Binder mutations against the copper chaperone PCu(A)C

The target is the copper chaperone PCu(A)C: MLRKIITGVALLCAASFAFAHGYQVGDLNIHHPWARATVAGAHNGGVFMTITSAKDDQLLKAETELADKVEFHEMKMVDGMMKMRPIASLPLAAESEVKLAPGGYHIMLFGLKRQLIEGEKFPMKLTFARGCVVNVEVKVENLTHGAASAPEHAAH

The starting minibinder, our first template, is: GPSDYMTPEVMKEMEPRKAKFKAATSDEEKLAILAELRRMIREAKEAGDPDLVFQIVFWADIAVDAYDASQ

The predicted pose of the binder on its target:
Amino acid sequence: MLRKIITGVALLCAASFAFAHGYQVGDLNIHHPWARATVAGAHNGGVFMTITSAKDDQLLKAETELADKVEFHEMKMVDGMMKMRPIASLPLAAESEVKLAPGGYHIMLFGLKRQLIEGEKFPMKLTFARGCVVNVEVKVENLTHGAASAPEHAAH
Amino acid sequence: GPSDYMTPEVMKEMEPRKAKFKAATSDEEKLAILAELRRMIREAKEAGDPDLVFQIVFWADIAVDAYDASQ
């Protein structure tokens, strides 16, 4: 595994290696940025990934030119009902794994400017409180990627 | 905000189906729920409502495509 991080002070936060589906920048490790494909004409999308950080940090902002607005959301129980709630930033506790997944924390894209087509990729810029700015490629997966499966594909 | 793009009515409809699928102990139960979801998605597509398709898939979070591919 290539452990070398392109971490010049001037270039620290732009470094990425050709890891299969991963980015290692400073104290951060970002795995498998992906989105579900959309049907034509849909205005909303979802982006998911797994992030670890060696030190406490926060994901402050995610940006893409493909959407009018990008928000971080959490799933929260309110008065006995599960609700999707926007949050200003995503906390990254040191040495813990934070999963952005359809039933948990996630990134919402609102006002999509084009369809998300399975097999394509699009850039997204992630800004972290400790100062890193990471450009990732989000891979578009099938419409129900990561969802619970029928018996032939027994989910685990 | 995000609730303007993700109506509570669809969430209310999908949450019981998601819970039932997760709790199901038989293949027959799971397949019945999949058939219902497939019908709902087909009807939304036929009505020309792609944002409803997104919401159904998002809130149910069930792999209806995987079942169809096995047939």

Every structure and effect on binding described here comes from computation, not experiment.

The first variant puts arginine in place of Pro2, lysine in place of Tyr5 and aspartate in place of Pro50. The originals touch target Phe110, Asn44 and the Gly41–Ala42 loop, respectively. In our screen, the combination is predicted to weaken binding. No reliable pose emerges, perhaps because charges suit these packing sites poorly.

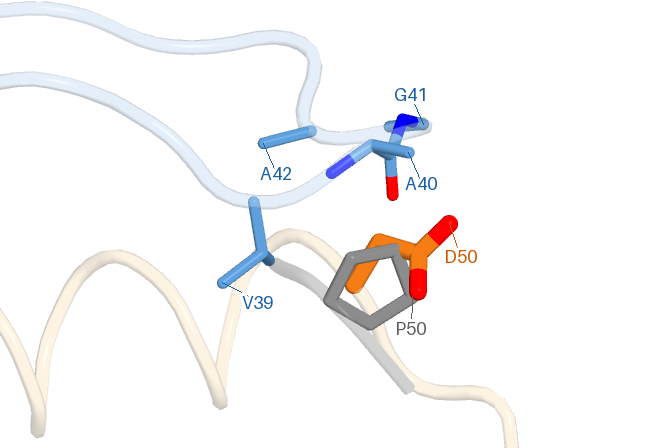
Aspartate (orange) in place of Pro50 (gray), overlaid on the template's pose, with target Val39 through Ala42 (blue). These views use one predicted model apiece and draw its polar contacts as dashes; the text goes by what most predictions agree on, which may be fewer bonds.

Next come glutamate in place of Phe21, leucine in place of Val57 and phenylalanine in place of Asp61. Phe21 meets target Ala148 and Ser149, Val57 meets target Leu143, and Asp61 forms a salt bridge with target Arg36. Predicted binding deteriorates against the template. The pose is uncertain, with the lost charge pair one possible cause.

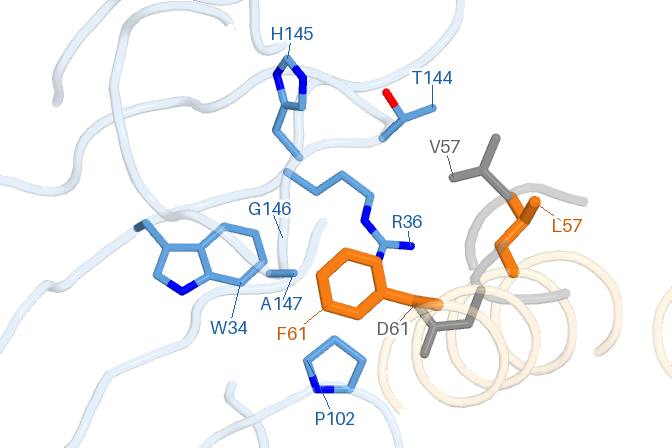
Phenylalanine and leucine in place of Asp61 and Val57, near target Trp34, Arg36 and Pro102.

Phenylalanine goes in place of Lys18, a first-helix residue with no stable target contact. The consequence is a large improvement in modelled binding, and this becomes the template. The binder shifts: its Tyr5 gains packing against target His73 and Met84 and a hydrogen bond to His106, while its Pro2, Lys12 and Phe21 lose contacts. Phe18 itself finds no steady partner, so the benefit seems indirect.

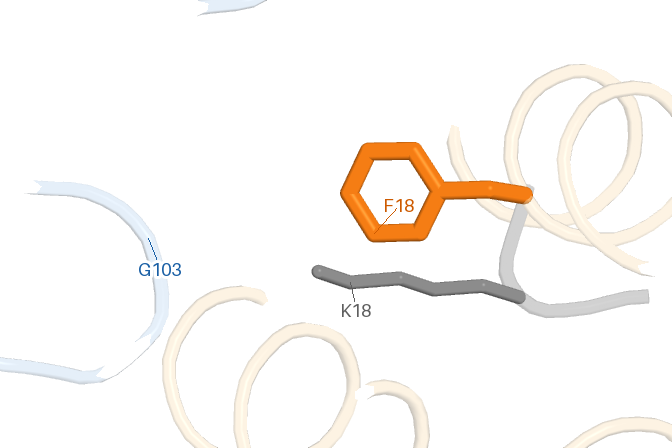
Phenylalanine in place of Lys18, with target Gly103.

In the second helix, glutamate goes in place of Lys45, which lies against target Val39 and Leu143. The expected effect on affinity is detrimental. Glutamate only grazes both, probably because it offers less hydrocarbon than lysine's long stem.

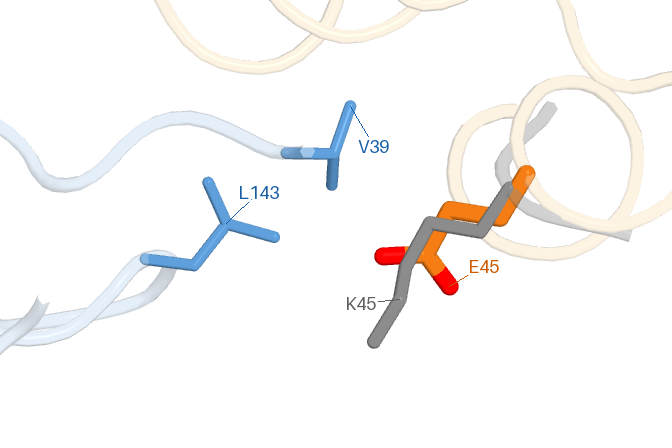
Glutamate in place of Lys45, beside target Val39 and Leu143.

Isoleucine in place of Met11, methionine in place of Ile41 and tyrosine in place of Asp61 alter residues touching target Met84, Thr144 and Arg36, respectively. Taken together, they appear to strongly disfavor modelled binding. The binder cannot be placed confidently, and the missing acid is again one suspect.

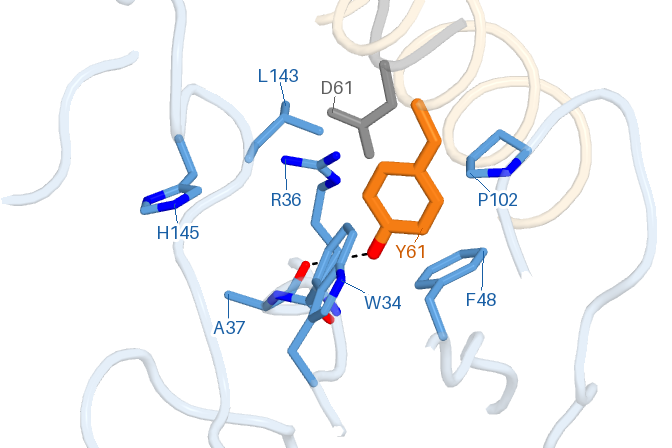
Tyrosine in place of Asp61, near target Trp34, Arg36 and Phe48.

Another variant has methionine in place of both Arg42 and Asp65, and glutamate in place of Asp51. Arg42 has no steady partner, Asp65 brushes target Ala101 and Pro102, and Asp51 hydrogen-bonds to the backbone and side chain of target His43. Binding is predicted to be much looser. No dependable pose results; the longer acid may spoil the hydrogen-bond geometry.

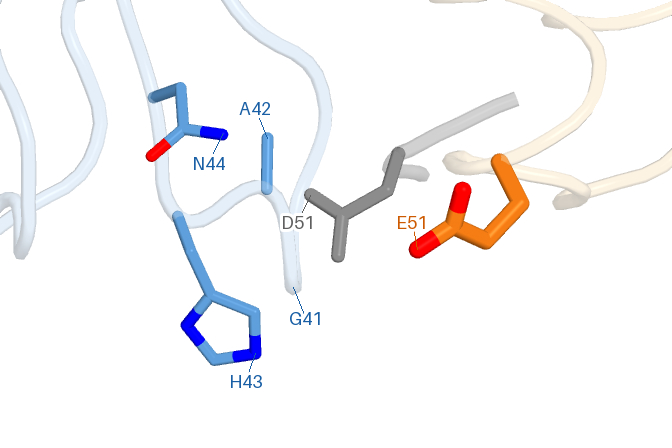
Glutamate in place of Asp51, beside target Gly41 through Asn44.

Asparagine in place of Glu15 comes with glutamate in place of both Lys45 and Asp68. Glu15 contacts target Met81 and Met82, Lys45 meets target Val39 and Leu143, and Asp68 hydrogen-bonds to target His156. Our screen predicts stronger binding, and all three carry forward. Asn15 keeps a hydrogen bond to the target's Met82 backbone, and both it and binder Phe18 now pack against that methionine. This may offset Glu45, which is unfavorable alone.

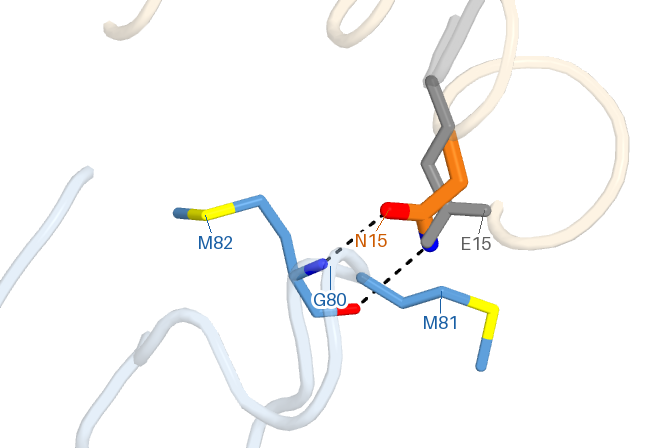
Asparagine in place of Glu15, with target Gly80, Met81 and Met82.

Leucine goes in place of Phe18, valine in place of Lys22 and tryptophan in place of Asp61. The first two originals touch target Met77, and the third pairs with target Arg36. Computed binding deteriorates sharply. Leu18 retains only target Met82, Val22 loses contact, and Trp61 lies against the arginine without balancing its charge. Any of these losses could matter.

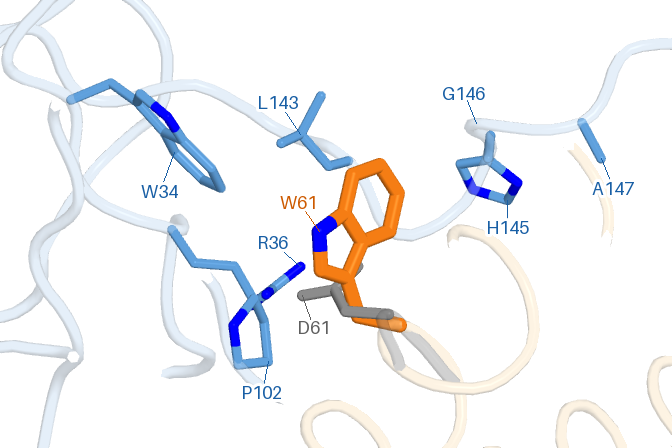
Tryptophan in place of Asp61, near target Arg36, Pro102 and Gly146.

Glutamine in place of Met11, phenylalanine in place of Pro50 and asparagine in place of Asp61 change the partners of target Met84, Gly41–Ala42 and Arg36. The predicted consequence is far worse binding. The pose is unresolved, though neutral asparagine could not preserve the salt bridge.

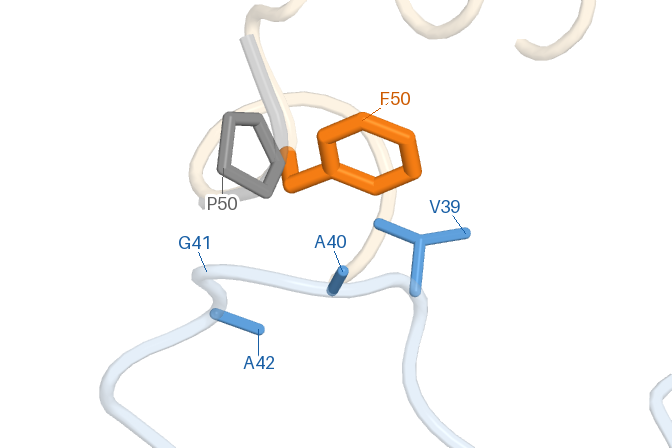
Phenylalanine in place of Pro50, overlaid on the template's pose, with target Val39 through Ala42.

Alanine goes in place of Lys20, which sits in the first helix without a lasting target contact. Essentially no effect on affinity is expected, and the template stays. Alanine makes no contact either, suggesting a position outside the interface.

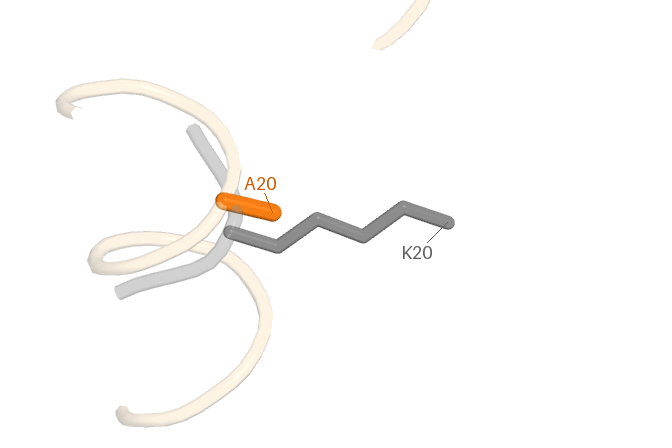
Alanine in place of Lys20, with no target residue near enough to draw.

The next variant has leucine in place of Arg42, lysine in place of Glu45 and tyrosine in place of Asp51. Arg42 is unpartnered, Glu45 grazes target Val39, and Asp51 holds target His43. Together, the mutations appear to heavily disfavor computed binding. Leu42 stays free and Lys45 regains packing against target Val39, but Tyr51 merely brushes target Asn44. Losing the histidine's hydrogen bonds is the likeliest cost.

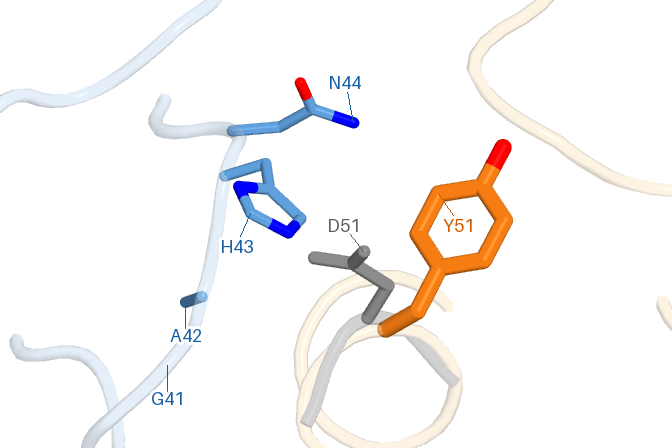
Tyrosine in place of Asp51, beside target His43 and Asn44.

In the third helix, aspartate goes in place of Ala60, which has no regular target partner. Predicted binding is on par with the template, which is kept. Asp60 skims target Thr144 and His145, and binder Arg38 gains contacts with both, apparently to little net effect.

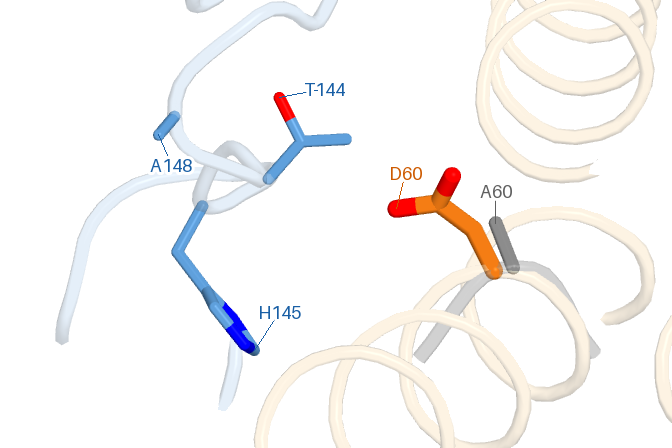
Aspartate in place of Ala60, near target Thr144, His145 and Ala148.

Threonine goes in place of Asp61, the partner of target Arg36 and Pro102. Our screen predicts weaker binding. Threonine keeps the proline contact and hydrogen-bonds to the arginine, while binder Pro50 and Val53 gain packing. This lone mutation suggests that a neutral hydrogen bond cannot stand in for the charge pair.

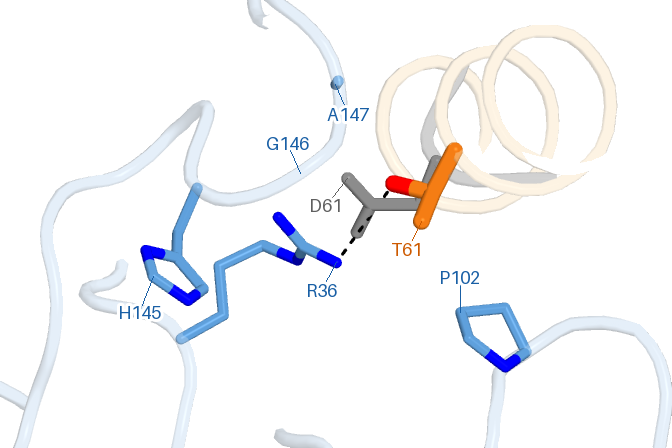
Threonine in place of Asp61, with target Arg36 and Pro102.

Methionine in place of Arg38, proline in place of Asp61 and threonine in place of Val64 alter contacts with target Ala148, Arg36 and Gly146, respectively. Modelled binding falls far below the template's. No convincing pose is found; proline removes the acid and may also distort the third helix.

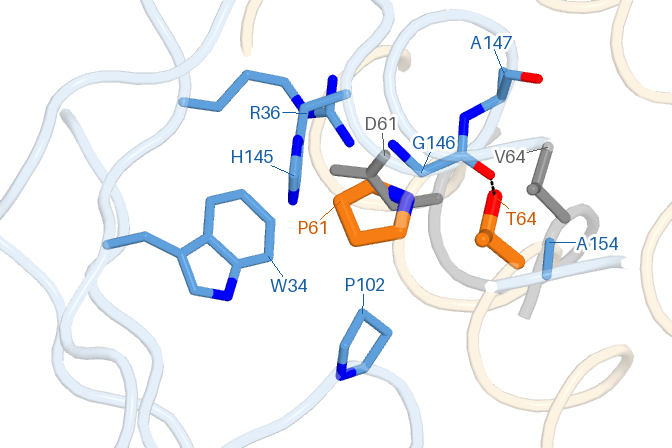
Proline and threonine in place of Asp61 and Val64, near target Arg36, Pro102 and Gly146.

Serine goes in place of Asp4, aspartate in place of Ala60 and glutamate in place of Ala66. None of the originals steadily touches the target. The result is improved predicted binding and a new template. Ser4 brushes target Met84 and Phe110, Asp60 skims target Thr144 and Ala148, and Glu66 stays free. Binder Ser3 gains a hydrogen bond to target Lys69. Since Asp60 alone is neutral, the amino-terminal loop may contribute, but no variant isolates it.

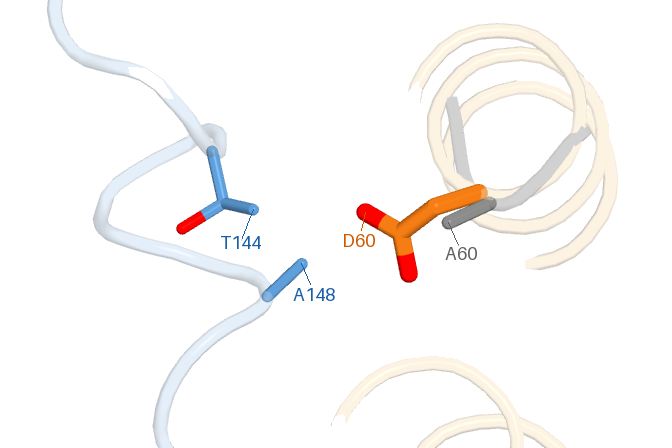
Aspartate in place of Ala60, with target Thr144 and Ala148.

Glutamine goes in place of Val57, which rests against target Arg36 and Leu143. Little effect on affinity is expected, so valine stays. Glutamine keeps only the arginine contact, and binder Arg38 loses packing against target Thr144 and Ala148, suggesting some tolerance here.

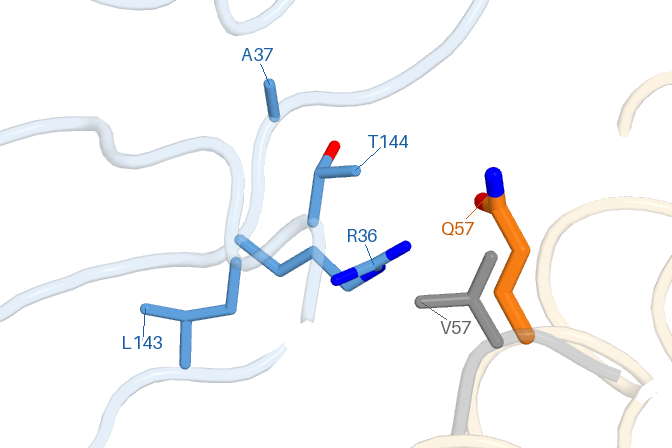
Glutamine in place of Val57, near target Arg36 and Leu143.

Histidine in place of Arg42 accompanies lysine in place of Pro50 and tryptophan in place of Glu68. Arg42 now forms a salt bridge with target Glu152, Pro50 meets target Gly41 and Ala42, and Glu68 grazes target His145 and Ala147. As a set, they appear to disfavor modelled binding. Lys50 extends along target Val39 through Ala42 and Trp68 reaches target Ala150 and Pro151, but His42 loses the salt bridge, which may outweigh the added packing.

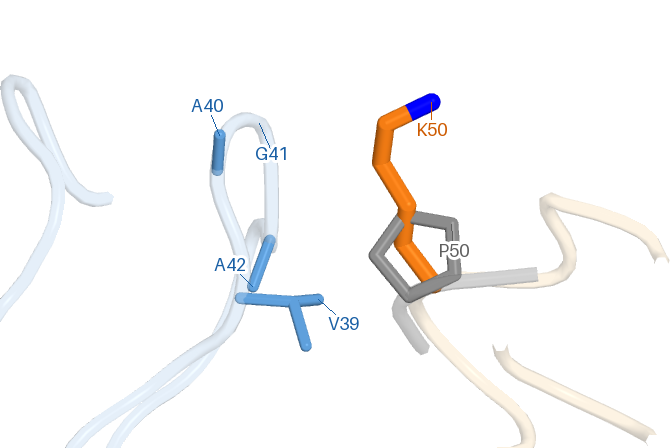
Lysine in place of Pro50, beside target Val39 through Ala42.

Alanine goes in place of Ser4, phenylalanine in place of Leu31 and arginine in place of Val64. Ser4 lightly touches target Met84 and Phe110, Leu31 has no target partner, and Val64 meets target Ala148. Binding is predicted to be looser. Ala4 keeps the light contacts and Phe31 reaches target Pro151 and Ala154, but Arg64 only skims target His145 and Ser149. Binder Arg38 also loses its packing, perhaps disturbed by the new arginine.

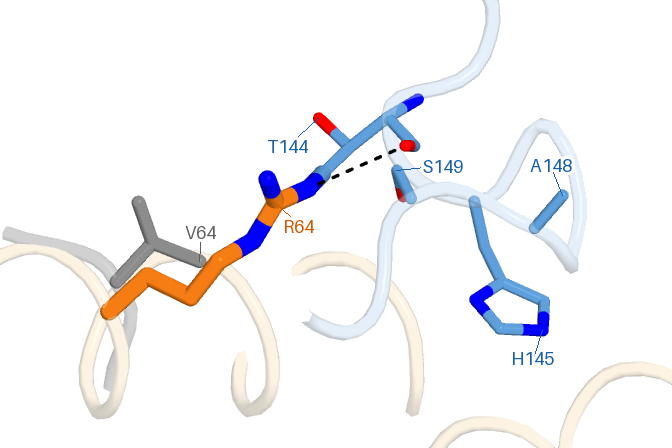
Arginine in place of Val64, near target His145, Ala148 and Ser149.

Alanine in place of Glu28 comes with glutamine in place of Ile41 and glycine in place of Phe54. Glu28 is unpartnered, Ile41 grazes target Thr144, and Phe54 covers target Asn44, Gly45 and Met108. Our screen predicts much weaker binding. None of the new residues holds a target contact, and binder Ser3 and Tyr5 lose contacts despite gains elsewhere. Glycine plausibly leaves a cavity and loosens the helix.

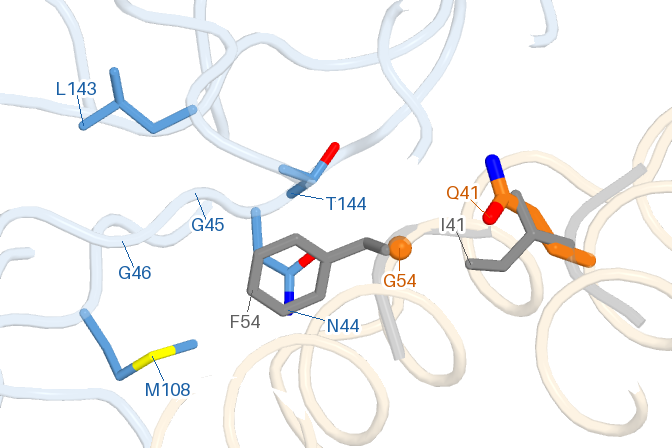
Glycine and glutamine in place of Phe54 and Ile41, with target Asn44, Gly45, Met108 and Thr144.

The best design carries Ser4, Asn15, Phe18, Glu45, Asp60, Glu66 and Glu68, and is predicted, with a confident interface, to bind far better than the start: GPSSYMTPEVMKEMNPRFAKFKAATSDEEKLAILAELRRMIREAEEAGDPDLVFQIVFWDDIAVDEYEASQ

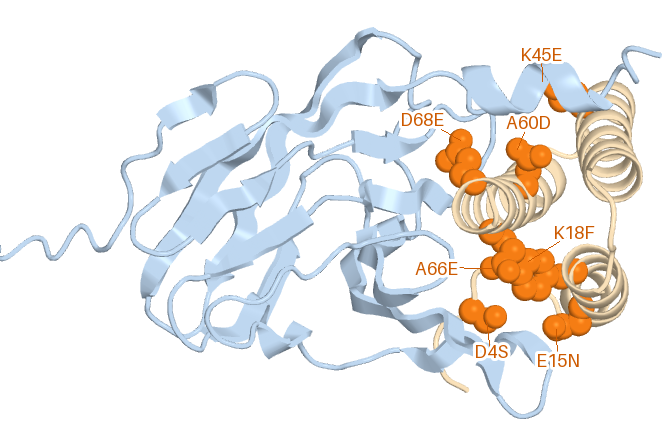
The final complex, with the target pale blue, the binder pale orange and mutated side chains as orange spheres.

The predictions favor a third helix with two aspartates, Asp61 facing target Arg36 and Asp51 facing target His43. Every variant replacing either fares worse, although only Asp61 is tested alone. Between them, aromatic Phe54 and Phe58 cover a target surface that includes Phe48, Met75 and Met108. In the first helix, the predictions favor aromatic Phe18, the clearest single gain, which ends up against target Met77 and Met82, and a short polar residue at binder position 15 to reach the target backbone.

With less direct support, they favor hydroxyl-bearing Ser3 and Tyr5 facing target Lys69 and His106, basic Arg42 facing target Glu152, and compact nonpolar residues at binder positions 50 and 64. Binder positions 20 and 57 tolerate the single mutations tried. The predictions argue against removing either aspartate, stripping the interface of its aromatic rings, or trading a salt bridge for extra peripheral packing.